Side-chain changes in a nanobody against a Ramlibacter HPt domain protein

The target is an HPt domain-containing protein from Ramlibacter, possibly a single domain of it. The site is a mostly helical surface that mixes hydrophobic, polar and charged side chains.

Target sequence: MFRVTSWSWWPELRDDRELVRLDVVGLAAEVATVTRHIEEALPPSGNYRAADQIRAKCHSYLHMAQLVLSGDTSFDKVGGADLLEALDVFRDLQRKVVRLREEAERLGDSLMPV

Starting nanobody: QVQLQESGGGSVQAGGSLRLSCVASGSSSGPLAMDWYRQAPGKQRELVAGIRLGVIRIYGDFVKGRFTISRDNAKNTVYLQMDSLKPEDTAVYYCAATAPDSGNGLTKYWGHGTQVTVSS

The predicted pose of the binder on its target:
């Protein structure tokens, strides 16, 4: 899959760093939104072990997103290589939350009358 | 509810090295961020280094490659390797951890600090 692998040939790219930072913030916001929607659609706590496991993952992913969204991250001080690593982390988190939504939908389908 | 225990502080000559350690306990999910801050007398507390989600490292501008933050495989212990120490690095160094609280948010917890003194 395509990705940015090096900043060495373009070392003073404040604008590119800002674009990567905005991408990280955007992914974190998507993760927070999707986890909230998943949790709202789950059956009540304590009734289904599978739903409770999904809820626990939602809370974990939401807390990771909150590190970026809360403003307590100092991303304006992060070097380009570490910012690219943050982007990779949140791209992976976005994929995880999409898979978690699919899992929740399958659970909901199995619980609903046809 | 997170408890932090710092160690490794002390006195060293300029150009020397120290390694600080911080162990976090008391959180079932573990801290999402762990940081080192420092405060010299009469100055504001400043970020030295931090690690987010176990992997994303940040450093204060003054570090200039002299300090390295790392985490061991236990994930609740972070280290600050301080090399090429200068007298201006003299300060109390504090560990901080950011972890989930009961209100569906994050809270920052602080250690008691460890003194680092660099003699010229």
């Amino acid at each position: 899959m395509f990705r940015v692998t090096s900043w060495s040939w373009w070392p003073e790219l404040r604008d590119d760093r800002e674009l990567v930072r905005l991408d990280v913030v955007g992914l974190a916001a998507e993760v927070a939104t999707v986890t909230r929607h998943i949790e709202e659609a789950l059956p009540p706590s304590g009734n289904y072990r599978a739903a409770d496991q999904i809820r626990a993952k939602c809370h974990s992913y939401l807390h990771m997103a909150q590190l970026v969204l809360s403003g307590d991250t100092s991303f304006d001080k992060v070097g380009g290589a570490d910012l690219l690593e943050a982007l990779d982390v949140f791209r992976d988190l976005q994929r995880k939350v999409v898979r978690l939504r699919e899992e929740a939908e399958r659970l909901g389908d199995s619980l609903m009358p046809v | 509810q997170v408890q932090l225990q710092e160690s490794g502080g002390g006195s060293v000559q300029a150009g020397g090295s120290l390694r600080l350690s911080c162990v976090a306990s008391g959180s079932s999910s573990g801290p999402l961020a762990m940081d080192w801050y420092r405060q010299a007398p009469g100055k504001q507390r400043e970020l030295v280094a931090g690690i987010r989600l176990g992997v994303i490292r940040i450093y204060g501008d003054f570090v200039k490659g002299r300090f390295t933050i790392s985490r061991d495989n236990a994930k609740n212990t972070v280290y600050l390797q301080m090399d090429s120490l200068k007298p201006e690095d003299t300060a109390v160094y504090y560990c901080a951890a950011t972890a989930p609280d009961s209100g569906n948010g994050l809270t920052k917890y602080w250690g008691h600090g460890t003194q680092v003194t660099v003699s010229s």

Numbering runs sequentially along each chain and follows no antibody scheme. At the start, nanobody Leu32 in CDR1 and Pro100, Asn104 and Leu106 in CDR3 gather around target His63, Gln66 and Leu67. In CDR2, Leu53 rests against target Met64, Leu67 and Phe90, Ile56 against target Ala86, and Ile58 against target Val78, while Arg57 forms a salt bridge with target Asp82.

Every structure here, and every gain, loss or tie, is computed rather than measured. Each design mutates the best design so far, initially the starting nanobody.

1. My guess from the modelling is that Gly105Tyr with Leu106Lys greatly weakens binding. In CDR3, Leu106 lies against target His63, Gln66 and Leu67, while Gly105 only grazes that helix. The variant cannot be placed reliably. A charge on a partly hydrophobic patch could be responsible, as could a ring replacing flexible glycine.

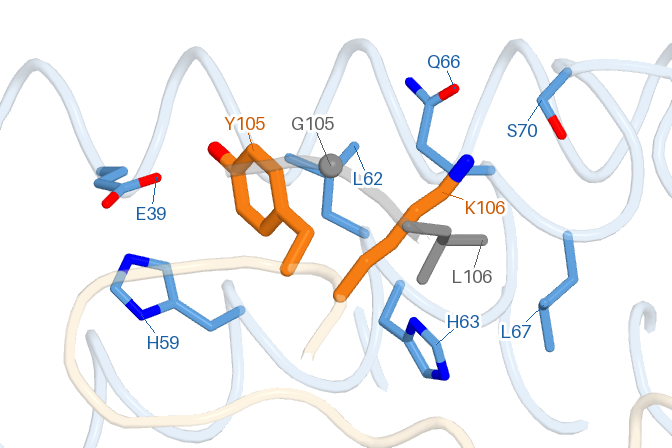
Gly105Tyr and Leu106Lys near target His63, Gln66 and Leu67, with old side chains gray, new ones orange and target residues blue. Throughout, dashed lines are the polar contacts of just the one model drawn; the description keeps to bonds found in a majority of the models.

2. Note on Arg52Ile with Gly105Leu: predicted binding goes up. In CDR2, Arg52 only brushes target Thr73, whereas Ile52 settles against target Phe75. Leu105 finds no lasting contact, and the backbone hydrogen bond of nanobody Asn104 moves from target Gln66 to His63. Pairing isoleucine with an aromatic ring plausibly helps, though neither mutation is tested alone. Both are carried forward.

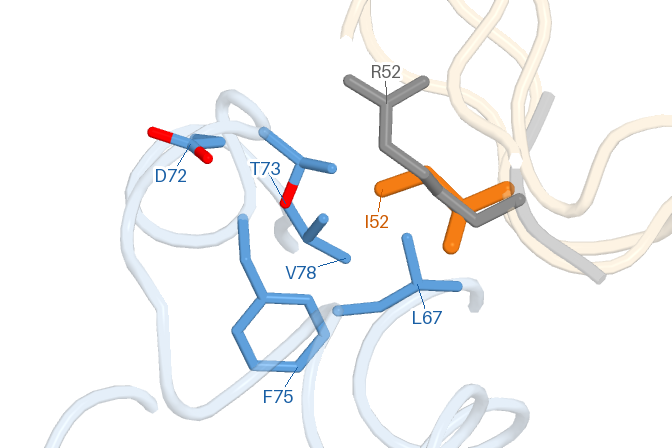
Arg52Ile beside target Thr73 and Phe75.

3. Relative to the best design so far, Ile58Pro with Leu106Lys is predicted to bind far worse. Ile58 in CDR2 now touches target Ser74, Lys77 and Val78, and Leu106 still covers target His63, Gln66 and Leu67. No dependable complex emerges. Proline may distort the backbone, lysine may spoil hydrophobic packing, or both.

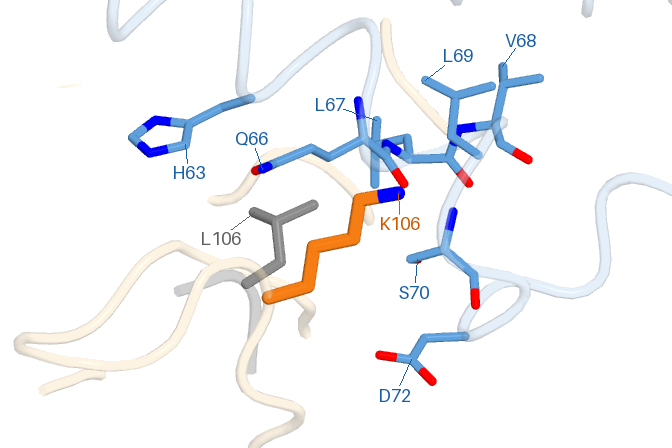
Leu106Lys, overlaid on the earlier pose, near target His63, Gln66 and Leu67.

4. Consider Arg57Leu, which sharply worsens modelled binding. Arg57 in CDR2 holds target Asp82 through a salt bridge and a backbone hydrogen bond, and with leucine the nanobody's placement becomes uncertain. Leucine cannot complement a negative charge, which may explain the loss.

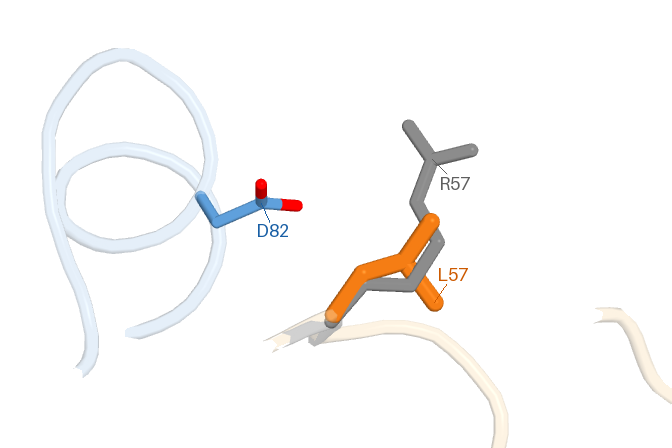
Arg57Leu, overlaid on the earlier pose, beside target Asp82.

5. My prediction is that Asn104His with Leu106Tyr weakens binding greatly. In CDR3, Asn104 touches target His63 and makes a backbone hydrogen bond to it, while Leu106 spans target His63, Gln66 and Leu67. The variant has no convincing fit. The new rings may crowd this helix, but their effects cannot be separated.

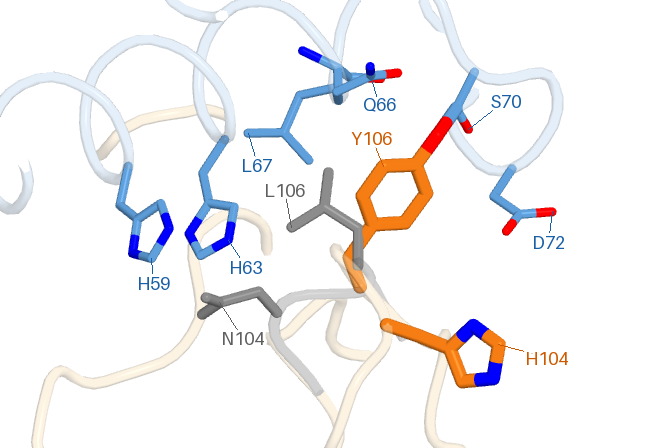
Asn104His and Leu106Tyr near target His59, His63, Gln66 and Leu67.

6. Note on Ile58Val: computed binding goes up substantially. One carbon shorter, this CDR2 side chain keeps its contacts with target Lys77 and Val78 but releases Ser74. That target serine gains a hydrogen bond from nanobody Asp35 and packing from Ile52 and framework Leu47. Trimming one side chain seems to let its neighbours close in. Val58 is carried forward.

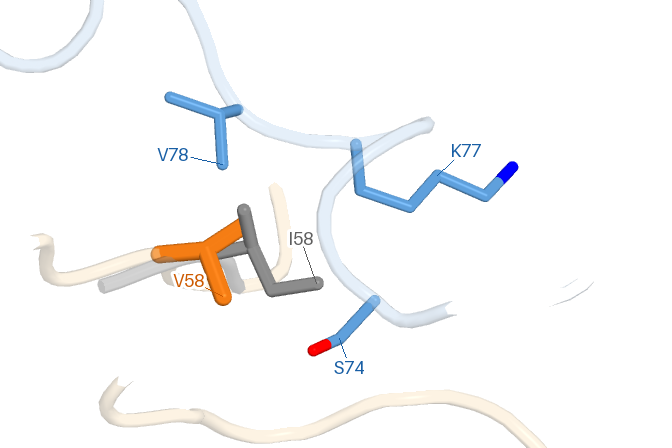
Ile58Val beside target Ser74, Lys77 and Val78.

7. Relative to the best design so far, Asn104Glu is expected to bind about the same. This CDR3 residue trades its packing and backbone hydrogen bond at target His63 for a backbone hydrogen bond to target Gln66. The exchange appears roughly even, and Asn104 stays.

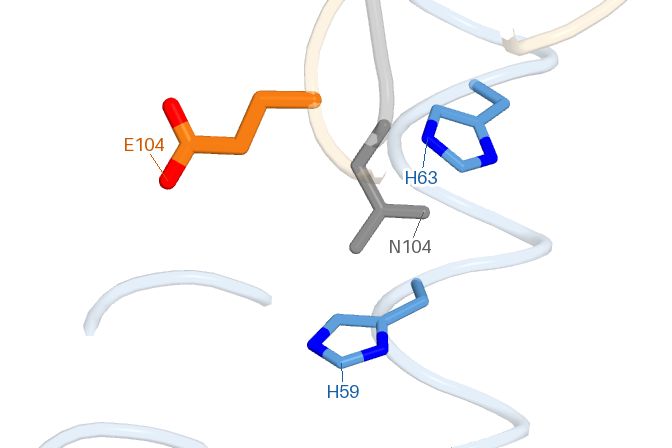
Asn104Glu near target His59 and His63.

8. Consider Asp35Gly with Lys108Arg, which greatly worsens predicted binding. Asp35 in CDR1 hydrogen-bonds to target Ser74, while Lys108 in CDR3 just reaches target Asp72. The variant finds no trustworthy orientation. Glycine removes a hydrogen-bonding side chain, but the bulkier arginine could also contribute.

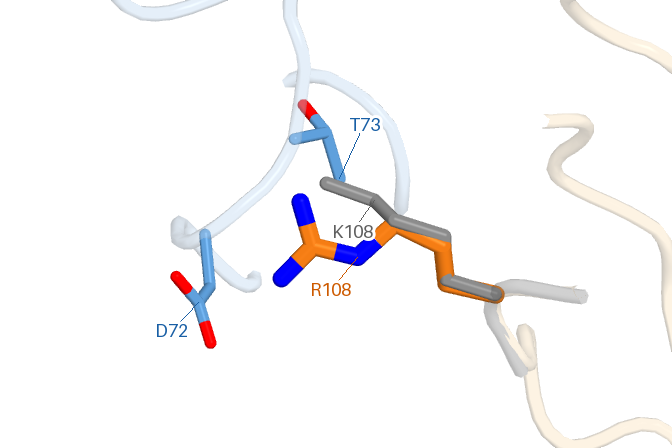
Lys108Arg, overlaid on the earlier pose, near target Asp72 and Thr73.

9. My reading of the model is that Ile52Gln severely weakens binding. Ile52 in CDR2 sits against target Ser74 and Phe75, and glutamine leaves the complex poorly defined. A polar amide is probably a worse partner for the phenyl ring than a branched hydrocarbon.

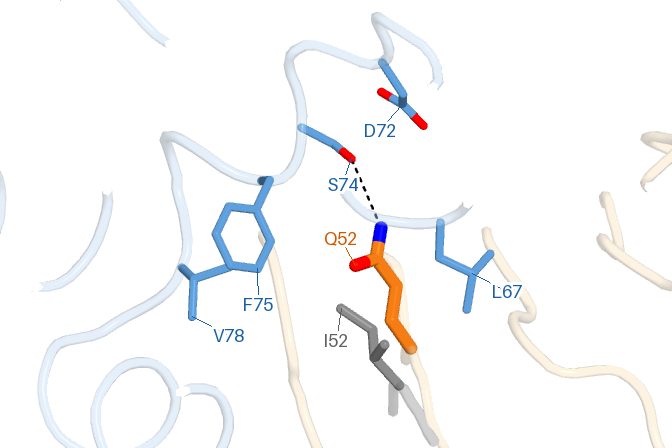
Ile52Gln beside target Ser74 and Phe75.

10. Relative to the best design so far, Ile56Arg with Asn104Gln is computed to bind much worse. Ile56 in CDR2 nestles among target Val78, Glu85, Ala86 and Val89, and Asn104 engages target His63. No reliable arrangement results. Despite the nearby glutamate, arginine may suit this largely nonpolar patch poorly, although glutamine's share is unknown.

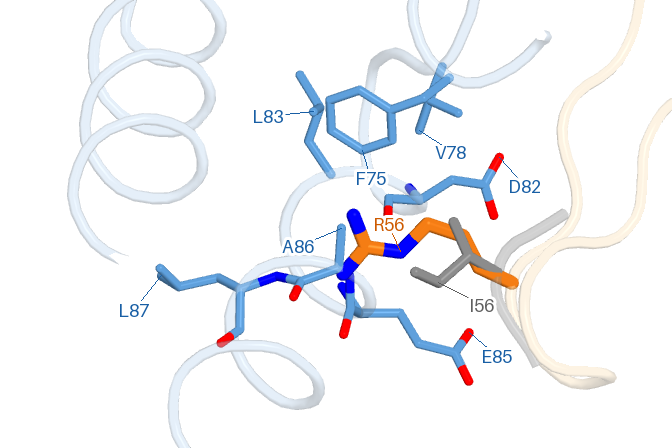
Ile56Arg, overlaid on the earlier pose, near target Val78, Glu85 and Ala86.

11. Consider Val55Tyr with Pro100Phe, which is expected to worsen binding considerably. Val55 in CDR2 skims target Glu85 and Val89, while Pro100 in CDR3 leans on target His63. The variant's position is unresolved. Either aromatic ring might be too bulky, and losing proline might also loosen CDR3.

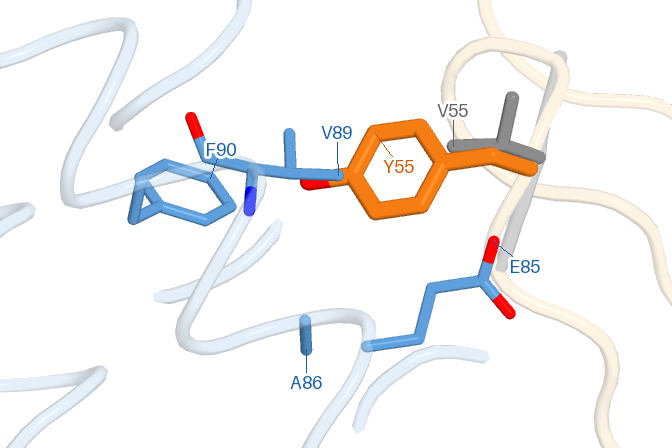
Val55Tyr, overlaid on the earlier pose, near target Glu85 and Val89.

12. My prediction is that Val58Ile with Gly103Ser weakens binding greatly. Ile58 regains target Ser74, but nanobody Leu47 loses that serine and Ile56 loses target Val89. Position 103 in CDR3 has no consistent contact before or after. This reverses the mutation in design 6, so isoleucine is the likely cause, though Ser103 may contribute.

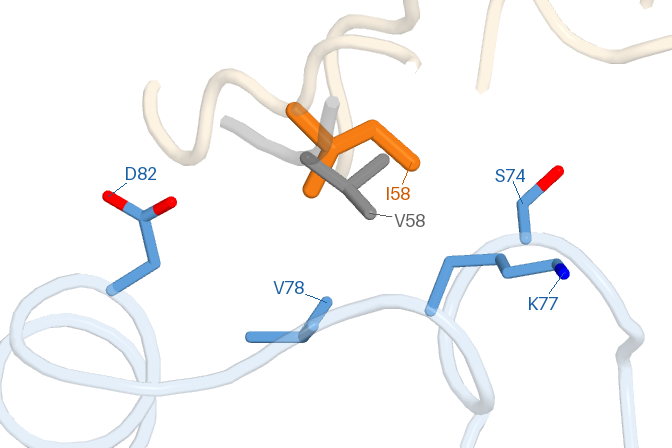
Val58Ile beside target Ser74, Lys77 and Val78.

13. Note on Val55Pro: modelled binding drops steeply. This CDR2 residue exchanges glancing contact with target Glu85 and Val89 for equally faint contact with Asp82. The nanobody shifts, separating its Ile52 from target Ser74 and costing its Asn104 the packing against target His63. Proline probably reshapes the loop, with effects across the interface.

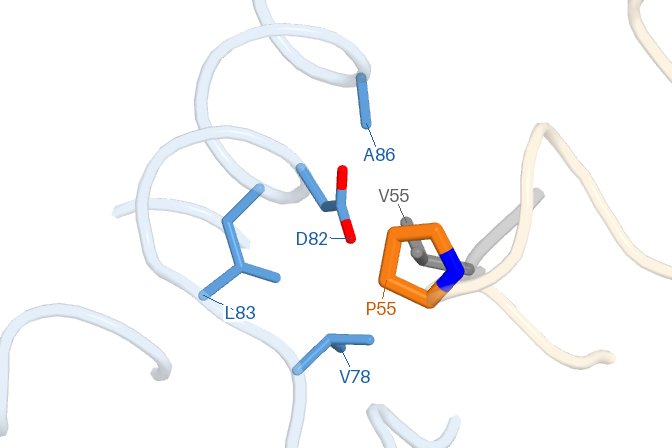
Val55Pro near target Asp82 and Ala86, with the old nanobody overlaid on the new pose.

14. Relative to the best design so far, Leu53Tyr is predicted to bind far worse. Tyr53 in CDR2 retains leucine's contacts with target Met64, Leu67 and Phe90, adds Val89 and hydrogen-bonds to the Met64 backbone. Meanwhile, nanobody Ile56 loses target Val89. These contacts do not readily explain so large a drop, though crowding is possible.

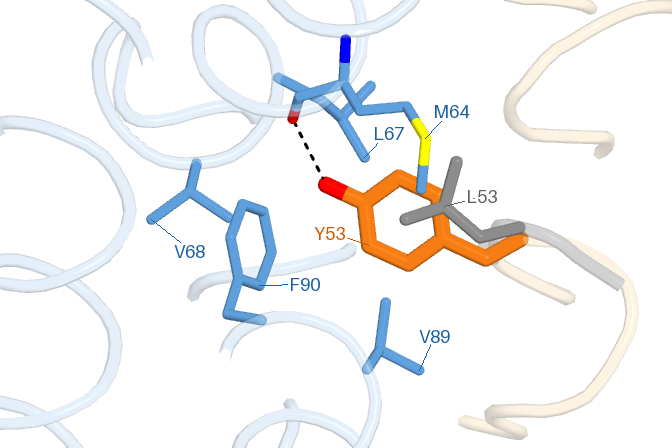
Leu53Tyr among target Met64, Leu67, Val89 and Phe90.

15. Consider Ile52Thr with Val58Phe, which sharply worsens computed binding. In CDR2, Ile52 meets target Ser74 and Phe75, and Val58 meets target Lys77 and Val78. The variant lacks a credible placement. Threonine offers less hydrophobic surface, and phenylalanine may overfill a space where even isoleucine seems too large.

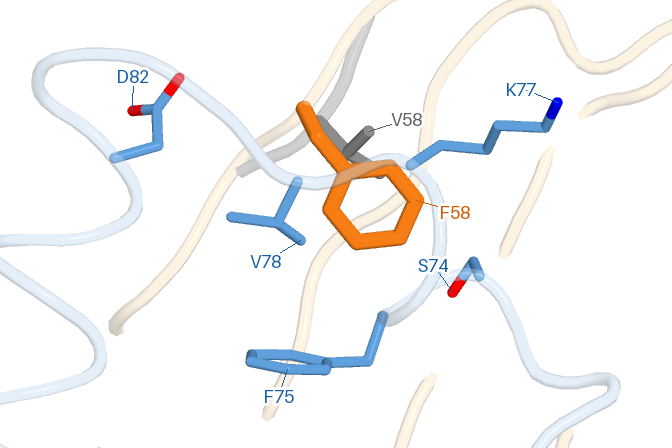
Val58Phe, overlaid on the earlier pose, near target Ser74, Lys77 and Val78.

16. My guess from the modelling is that Thr98Val leaves binding essentially unchanged. Both residues at this CDR3 position rest on target Leu67, and nanobody Asn104 gains a hydrogen bond to target His63. Their similar branched shapes may matter more here than polarity. Thr98 stays.

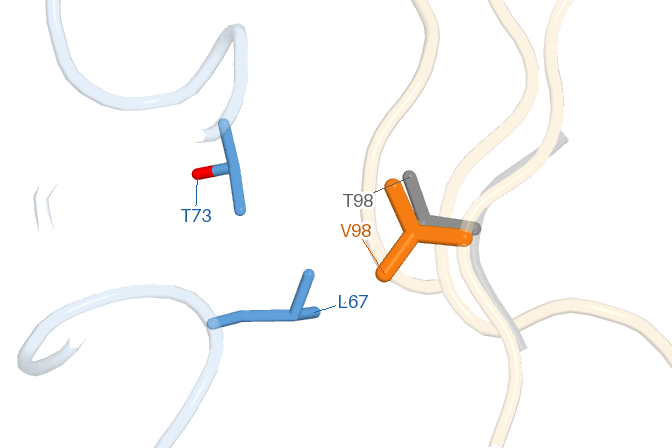
Thr98Val near target Leu67 and Thr73.

17. Note on Arg57Val: predicted binding falls a long way. In the best design so far, this CDR2 arginine now only grazes target Val78 and Asp82, yet valine leaves no well-defined complex. Direct contacts explain little. Together with Arg57Leu, the result suggests a preference for positive charge over hydrocarbon near target Asp82.

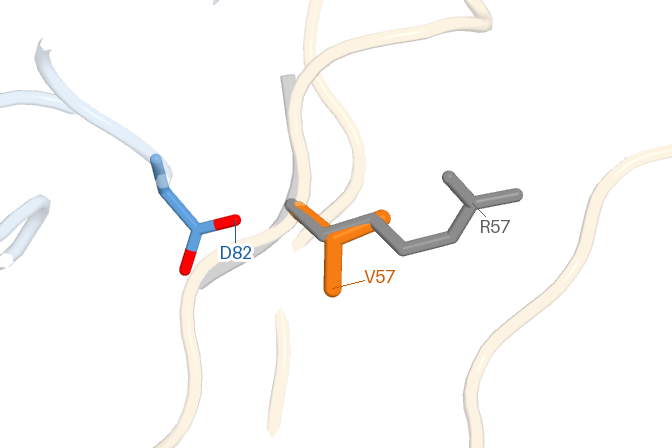
Arg57Val, overlaid on the earlier pose, beside target Asp82.

18. Relative to the best design so far, Ile56Val is expected to bind much worse. The shorter CDR2 side chain still touches target Val78, Glu85 and Ala86 but no longer reaches Val89. The same trimming that helps at nanobody position 58 apparently removes useful hydrophobic contact here.

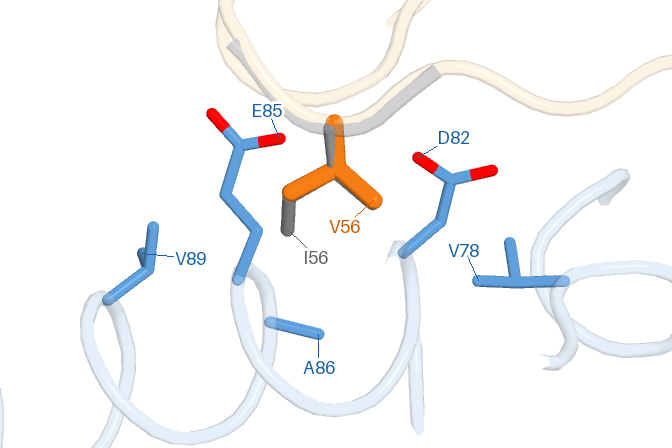
Ile56Val among target Val78, Glu85, Ala86 and Val89.

19. Consider Lys108Asn, which greatly worsens modelled binding. Lys108 in CDR3 makes only marginal contact with target Asp72, yet the variant cannot be positioned with confidence. That contact hardly explains the result, although longer-range charge attraction or loop shape might.

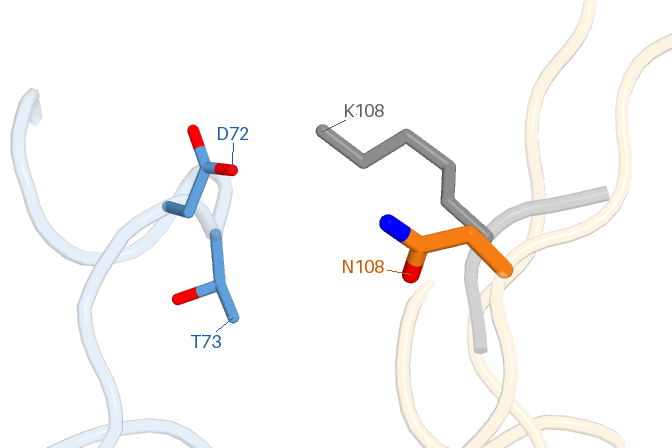
Lys108Asn, overlaid on the earlier pose, near target Asp72 and Thr73.

The best overall is design 6, which carries Arg52Ile, Ile58Val and Gly105Leu and is predicted to bind far better than the starting nanobody, with a confidently modelled interface.

Final nanobody: QVQLQESGGGSVQAGGSLRLSCVASGSSSGPLAMDWYRQAPGKQRELVAGIILGVIRVYGDFVKGRFTISRDNAKNTVYLQMDSLKPEDTAVYYCAATAPDSGNLLTKYWGHGTQVTVSS

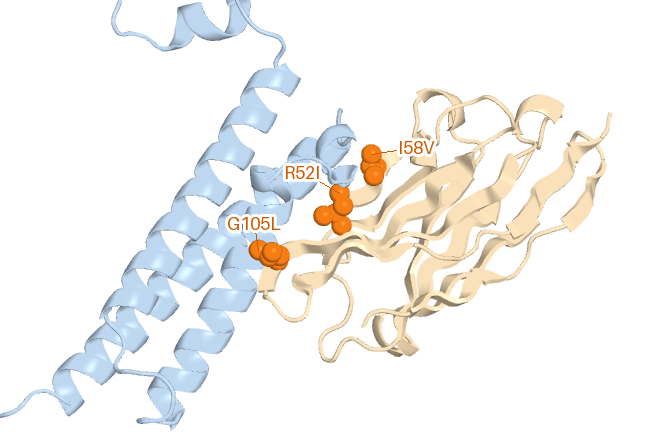
The final complex, with the target pale blue, the nanobody pale orange and the side chains changed by Arg52Ile, Ile58Val and Gly105Leu as orange spheres.

For this target, the predictions favor carefully sized aliphatic side chains in CDR2: Ile52 against target Phe75, Leu53 against target Met64, Leu67 and Phe90, Ile56 reaching target Val89, and Val58 against target Lys77 and Val78. The small valine appears to leave room for nanobody Asp35, Leu47 and Ile52 around target Ser74.

Nanobody Leu32, Thr98, Pro100, Asn104 and Leu106 cover the patch around target His63 and Leu67, mainly through packing. Position 98 accepts threonine or valine, and position 104 asparagine or glutamate. Pro100 and Leu106, like Asp35, seem worth keeping, although they are replaced only alongside other mutations.

The predictions also favor retaining the nanobody's positive Arg57 and Lys108 near target Asp82 and Asp72, however light their contacts. They argue against a polar residue at nanobody position 52, tyrosine at 53, proline at 55, a shorter side chain at 56 and added bulk at 58.